# Designing a nanobody against a carboxymuconolactone decarboxylase-like protein

Target sequence: MPRLPFASHTATPLINILSHAPEVAKRWRETNEFLRMGGQIDPDLKEEVRRAVAQEAGCRFCATVSGAPKGHYDDVRVAAAVRFATVVASHPKGIADSDFDVLKEHFSLAEIVELLAWICYNYGAEMLGAMLDLDDASEAEQKFYASYLERLKKRANIAA

Starting nanobody (VHH): QVQLQESGGGLVQPGGSLRLSCAASGSIFDVAVAGWYRQAPGKQREPVAISPRDGKPRYAEPVKGRFTISRDNAQNKVYLQMNSLKPEDTAVYYCWLKPLGSIERSWGQGTQVTVSS

This is the structural model for those sequences.
Amino acid sequence: MPRLPFASHTATPLINILSHAPEVAKRWRETNEFLRMGGQIDPDLKEEVRRAVAQEAGCRFCATVSGAPKGHYDDVRVAAAVRFATVVASHPKGIADSDFDVLKEHFSLAEIVELLAWICYNYGAEMLGAMLDLDDASEAEQKFYASYLERLKKRANIAA
Amino acid sequence: QVQLQESGGGLVQPGGSLRLSCAASGSIFDVAVAGWYRQAPGKQREPVAISPRDGKPRYAEPVKGRFTISRDNAQNKVYLQMNSLKPEDTAVYYCWLKPLGSIERSWGQGTQVTVSS
């Protein structure tokens, strides 16, 4: 059982708990939506990055809601971003110049900042999920998350 | 809301070239990412090329080395130079644009490209 009760039942468990402070929940959600769907980087790449961070940060819900990242990616941009996110999430003080050199081969400086912001936002969300002792994602919650991602893509007009 | 208009489509022989142009209303290319999608008959739209605001253009695998995306921020246009055209390039080509502060893409009406003998 989560350490705090849900204030609502219409969103993910984290947002449902944050909704005790509605303005915090609103801004947390809006930041998520912009970091995920805005900027220059493809949202599917960002979801793989989120999956990688989720395996390292101790939030059981976050790690189970859409599963683990793939073991291999044909797209070298995705592979580089996922590898970097895994290193950051497991050893943030151990980041070296060589880790950034790999990113610079595939991403512009603006895109690197976008990735860093997304990684750190998700690490923070997962610290919250761990502190709140969120349960593993149920099948219903996994389906809700998948449909939520599809609704965001429709709002973003990605495929018209 | 940004309005986009494609031009430069048409009928061309295999091996030929076309240059597509996409004009945007307003002066937002300086703060936007733009690209091209195409839709062949009976298929879903698929990406062709992306011109990020910052960084190198990216291309779908079937068009690498044949197509070049470029942009003219001063004229608010993005271009797609299509060389060595093949019948499988036949599609409606759509320009799209997303300001970096937005989550939503704007789309043009499309321009038909037909590659046929």

The target is a carboxymuconolactone decarboxylase-like domain-containing protein from *Paraburkholderia xenovorans*. The nanobody's CDR2 loop meets target Gln40, Arg77, Ser108, Ala110 and Glu111. Its CDR3 loop covers target Phe34 and Met37 to Gly39, and runs alongside Ala156 to Ile158. Numbering is sequential along each chain, with no antibody scheme, and mutations always belong to the binder.

All structures and binding changes here come from computation, and none is measured.

## 1. R58Y+R105S

Binder Arg58 forms a salt bridge with target Glu111 and lies against Arg77, despite their like charges. Binder Arg105 hydrogen-bonds along target Ala156 to Ile158. In the model, the pair seems to hurt binding badly, and is dropped. No reliable pose emerges. Neither replacement keeps arginine's charge or reach, but the blame cannot be divided.

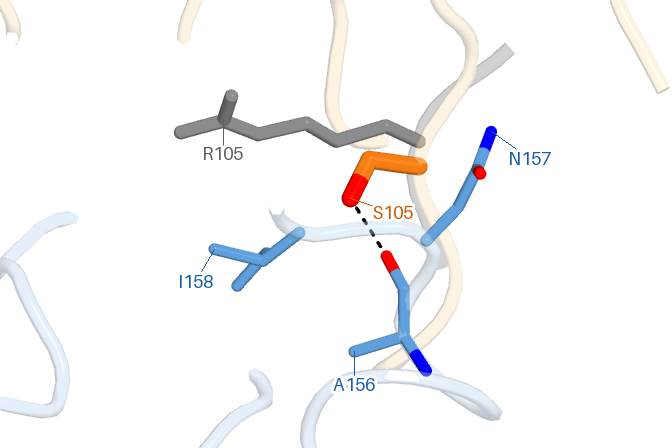
R105S beside target Ala156, Asn157 and Ile158, with the old side chain gray, the new one orange and target residues blue. Dashes in these pictures mark polar contacts in a single prediction; the text counts only contacts that most of the models share.

## 2. E104R

Glu104 in CDR3 rests against target Ala156. The prediction suggests that this variant binds more strongly than the starting nanobody, and it becomes the working design. Arg104 keeps that contact, adds packing against target Asn157 and hydrogen-bonds to the backbone of Arg155. Arginine can donate a hydrogen bond to a backbone carbonyl, which glutamate cannot, and this probably explains the gain.

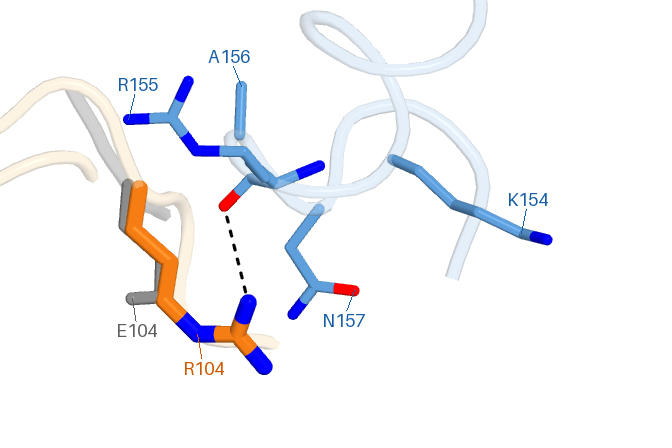
E104R beside target Lys154 to Asn157.

## 3. A32N+R53P

Ala32 in CDR1 grazes target Gly39 and Gln40, while binder Arg53 hydrogen-bonds to Gln40 through its backbone. This variant is predicted to bind far less tightly than the working design, which stands. Its placement is uncertain. Proline lacks an amide hydrogen and restricts the backbone, so it could disrupt the bond, although Asn32 may also crowd the site.

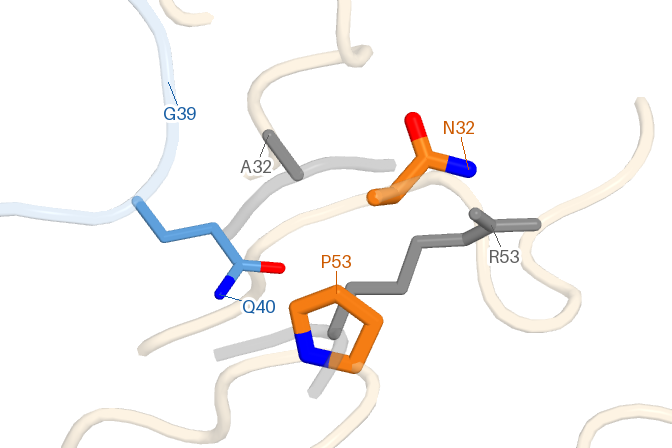
A32N+R53P near target Gly39 and Gln40.

## 4. D54K+R58P

Binder Asp54 hydrogen-bonds through its backbone to target Gln40 and Ser108, bonds to Gln40 through its side chain too, and packs against Gln40 and Ala110. Binder Arg58 pairs with target Glu111. With D54K+R58P, the binder is expected to bind much less tightly, so neither is kept. No dependable pose is available, but reversing one charge and removing another plausibly disrupts the CDR2 contacts.

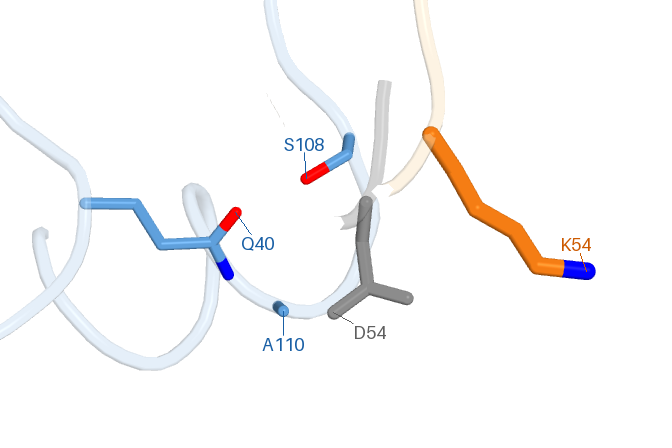
D54K beside target Gln40, Ser108 and Ala110.

## 5. K56P+G101T

Lys56 in CDR2 has no consistent target contact, and Gly101 in CDR3 just brushes target Phe34. Predicted binding moves upward, and both mutations join the working design. Neither new residue adds contacts. Elsewhere, binder Ala32 settles against target Gly39 and binder Ile103 against target Ala156, while framework Trp107 leaves target Ala160. Both mutations reduce backbone freedom, so either might steady a useful loop shape.

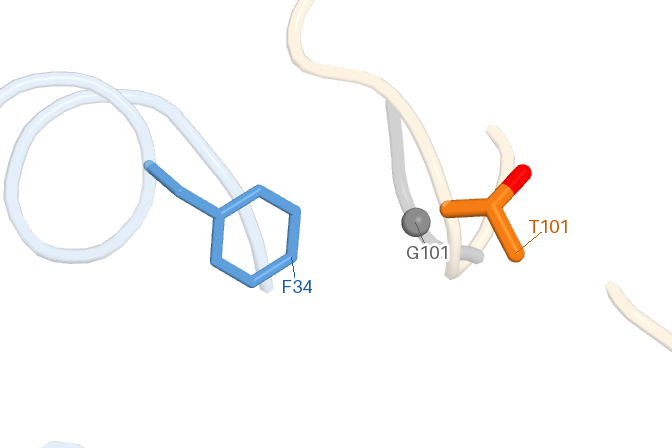
G101T near target Phe34.

## 6. D54A+L100F

Binder Asp54 engages target Gln40, Ser108 and Ala110, whereas binder Leu100 only skims target Phe34. This combination seems to weaken modelled binding greatly and is discarded. Ala54 retains just the backbone bond to Gln40, and Phe100 makes glancing contact with Phe34 and Gln40. The ring apparently offers little to offset the lost aspartate interactions.

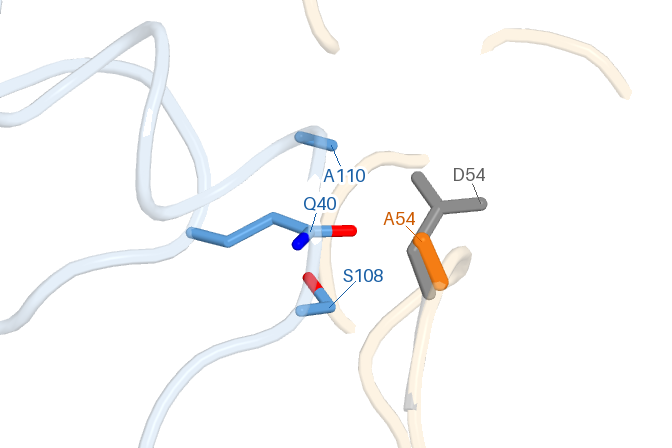
D54A beside target Gln40, Ser108 and Ala110.

## 7. D54G

Here binder Asp54, with its bonds to target Gln40 and Ser108, changes alone. It seems from the model that the variant binds less strongly than the working design, so aspartate stays. Gly54 keeps only a faint contact with Ser108. Even the backbone bonds disappear, suggesting that the aspartate side chain helps position the loop as well as contacting the target.

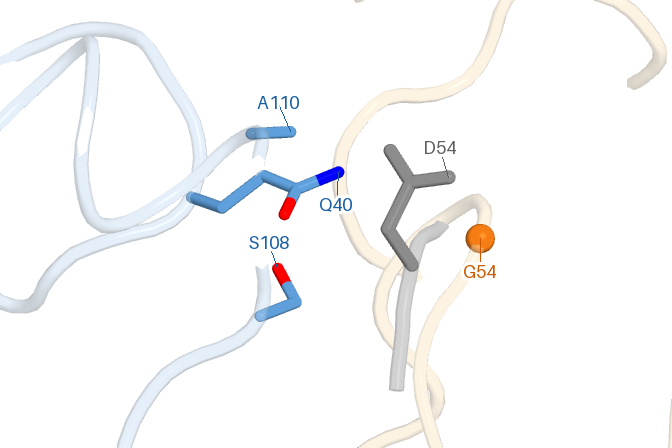
D54G beside target Gln40, Ser108 and Ala110.

## 8. V33M+P52H

Val33 in CDR1 packs against target Gln40, which Pro52 in CDR2 scarcely reaches. This variant is computed to bind less tightly than the working design and is set aside. Met33 maintains the packing, His52 bonds to the Gln40 backbone, and binder Arg58 gains a salt bridge to target Asp75. However, binder Asp54 and Arg58 lose their packing against target Ala110 and Arg77, respectively. The larger residues may shift CDR2 at a cost that outweighs the new bonds.

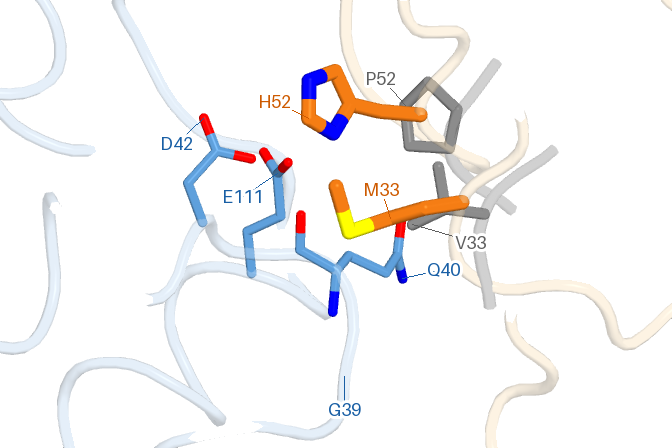
V33M+P52H among target Gly39, Gln40, Asp42 and Glu111.

## 9. R104Y

Binder Arg104 bonds to the backbone of target Arg155 and lies against Asn157. With R104Y, the binder is expected to bind less tightly, and arginine is retained. Tyr104 packs against target Arg155 and Ala156 but makes no hydrogen bond. Glutamate also offered only packing here, which supports the inference that the bond matters.

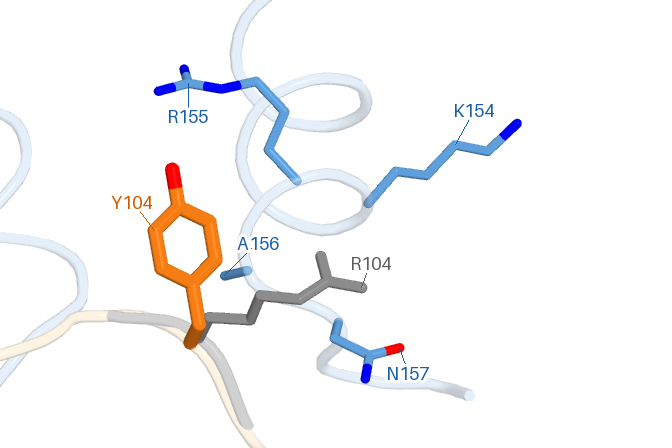
R104Y beside target Lys154 to Asn157.

## 10. D54N+R58K

Binder Asp54, bonded to target Gln40 and Ser108, becomes its neutral amide. Binder Arg58, paired with target Glu111, becomes a shorter cation. Predicted binding falls steeply, and the working design stands. The model cannot place this variant reliably. Even conservative replacements may lose something important, perhaps aspartate's charge or arginine's bonding geometry.

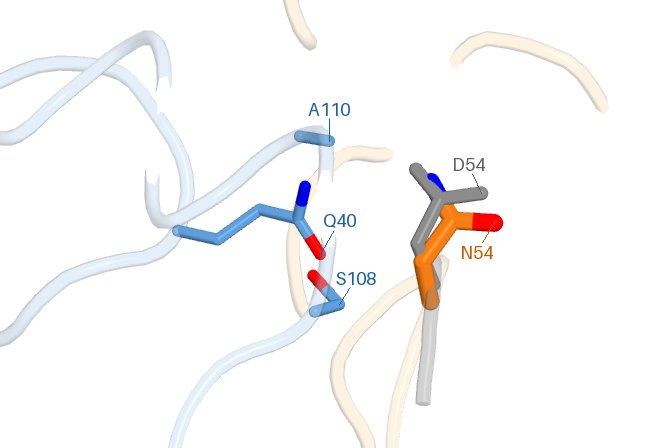
D54N beside target Gln40, Ser108 and Ala110.

## 11. P52Q+R53V

Binder Pro52 lightly touches target Gln40, and the backbone of binder Arg53 bonds to it. Together, the mutations seem to hurt computed binding severely and are rejected. Gln52 now bonds to Gln40, while Val53 merely packs there. Binder Asp54 loses its side-chain bond to Gln40, and binder Lys98 its bond to target Met37. New bonds from binder Asp54 and Arg105 to the target backbone apparently fail to compensate.

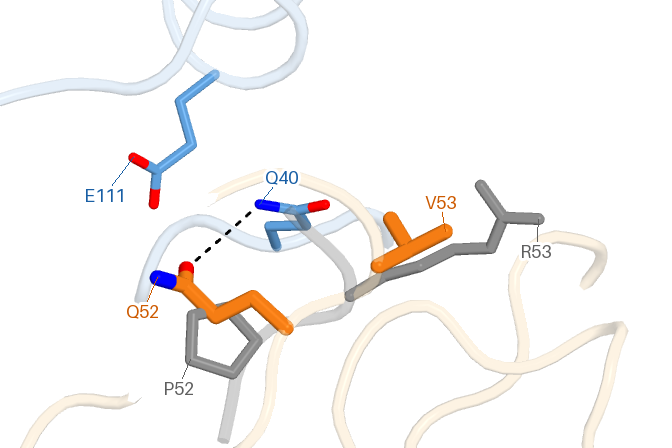
P52Q+R53V near target Gln40 and Glu111.

## 12. I103R

Ile103 in CDR3 nestles against target Phe34, Met37 and Ala156. The model indicates that this variant binds far less strongly than the working design, so isoleucine stays. No trustworthy pose results. The likely problem is placing a long, charged side chain against a nonpolar patch, where it sheds water with little in return.

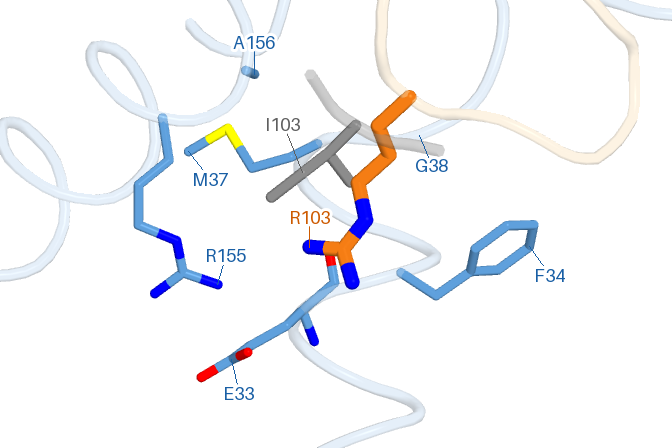
I103R among target Glu33, Phe34, Met37, Gly38, Arg155 and Ala156.

## 13. F29S+P99Y

Neither Phe29 in CDR1 nor Pro99 in CDR3 touches the target consistently. This variant is predicted to bind more tightly than the working design, and replaces it. Ser29 and Tyr99 make no steady contact either, and binder Ala32 and Ile103 lose their packing against target Gly39 and Ala156, respectively. The contacts do not explain the gain.

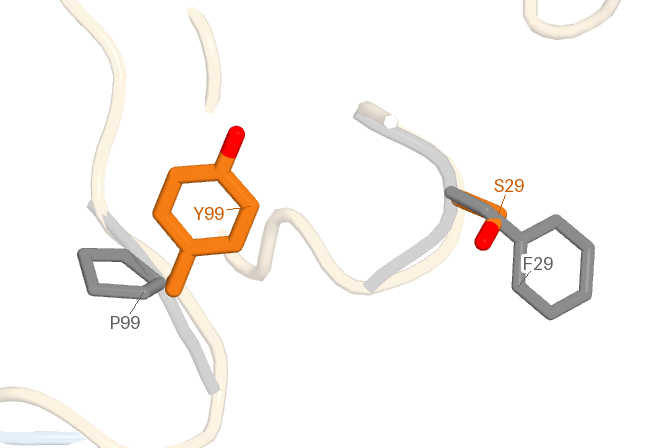
F29S+P99Y, with no target residue near enough to draw.

## 14. V33G+S102L

Binder Val33 sits against target Gln40, and binder Ser102 grazes target Phe34 and Gly38. With V33G+S102L, the binder is expected to bind much less tightly, and the pair is dropped. Gly33 loses the contact, and Leu102 still only grazes its neighbours. Some packing appears elsewhere, but binder Asp54 loses its bond to target Ser108 and its packing against Ala110. Removing valine may unsettle the arrangement around Gln40, though leucine could share the blame.

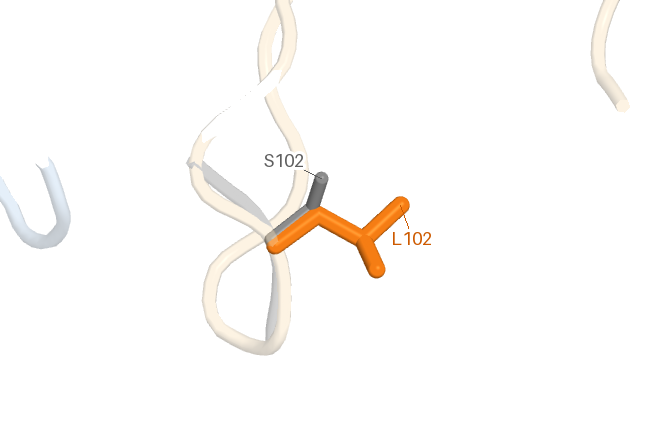
S102L, with no target residue near enough to draw.

## 15. A32Q+T101R

Binder Ala32 brushes target Gly39 and Gln40, and binder Thr101 brushes target Phe34. Predicted binding moves sharply downward, leaving the working design unchanged. Without a reliable pose the cause is unclear, but these marginal positions may lack room for long side chains.

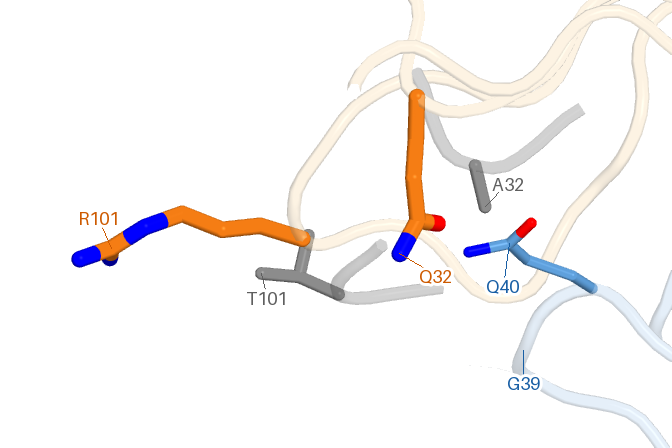
A32Q+T101R near target Gly39 and Gln40.

## 16. L100I+I103P

Binder Leu100 skims target Phe34, while binder Ile103 packs against Phe34 and Met37. The pair seems to hurt predicted binding and is not kept. Both replacements touch the same partners as before, so contacts alone give no explanation. Proline might fill the patch less well or strain CDR3.

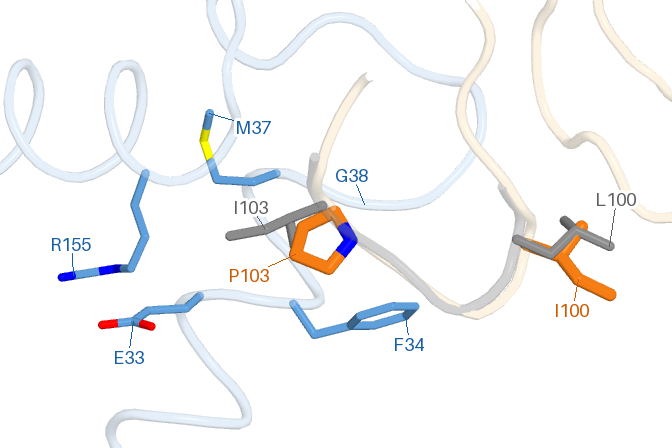
L100I+I103P among target Glu33, Phe34, Met37, Gly38 and Arg155.

## The resulting design

The best design carries F29S+K56P+P99Y+G101T+E104R. It is predicted to bind far better than the starting nanobody, with moderate confidence in the modelled interface.

Final sequence: QVQLQESGGGLVQPGGSLRLSCAASGSISDVAVAGWYRQAPGKQREPVAISPRDGPPRYAEPVKGRFTISRDNAQNKVYLQMNSLKPEDTAVYYCWLKYLTSIRRSWGQGTQVTVSS

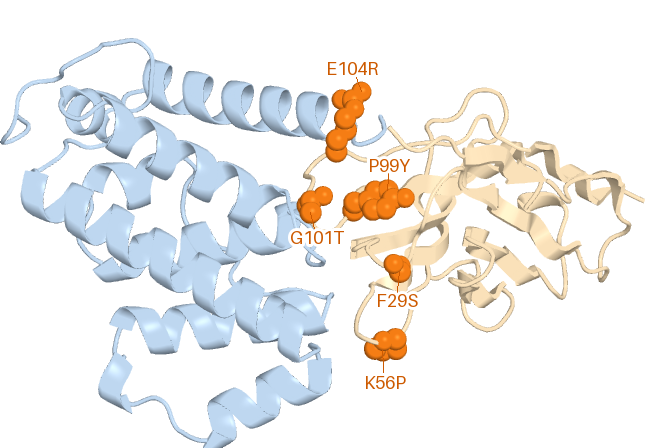
The final complex, with the target pale blue, the binder pale orange and the mutated side chains as orange spheres.

## What this target wants

Around target Gln40, the predictions favor a compact valine at binder position 33, the backbone bond from Arg53, and aspartate at 54. Binder Arg58 lies against target Arg77 and is prudent to keep, although it is never changed alone and its salt bridge is absent from the final model.

In CDR3, they favor nonpolar isoleucine at 103 against target Phe34 and Met37, and a long hydrogen-bond donor, arginine, at 104 reaching the target Arg155 backbone. Binder Lys98 bonds to the backbone of target Met37 and Gly39, while binder Arg105 and Trp107 hold the target's Ala156 to Ile158 stretch.

The predictions argue against charge at 103, stripping the side chain from 54, and remodelling the binder around target Gln40, even when new bonds appear. Loop positions with little or no target contact can offer gains, as K56P+G101T and F29S+P99Y show, but those gains are established only for the pairs.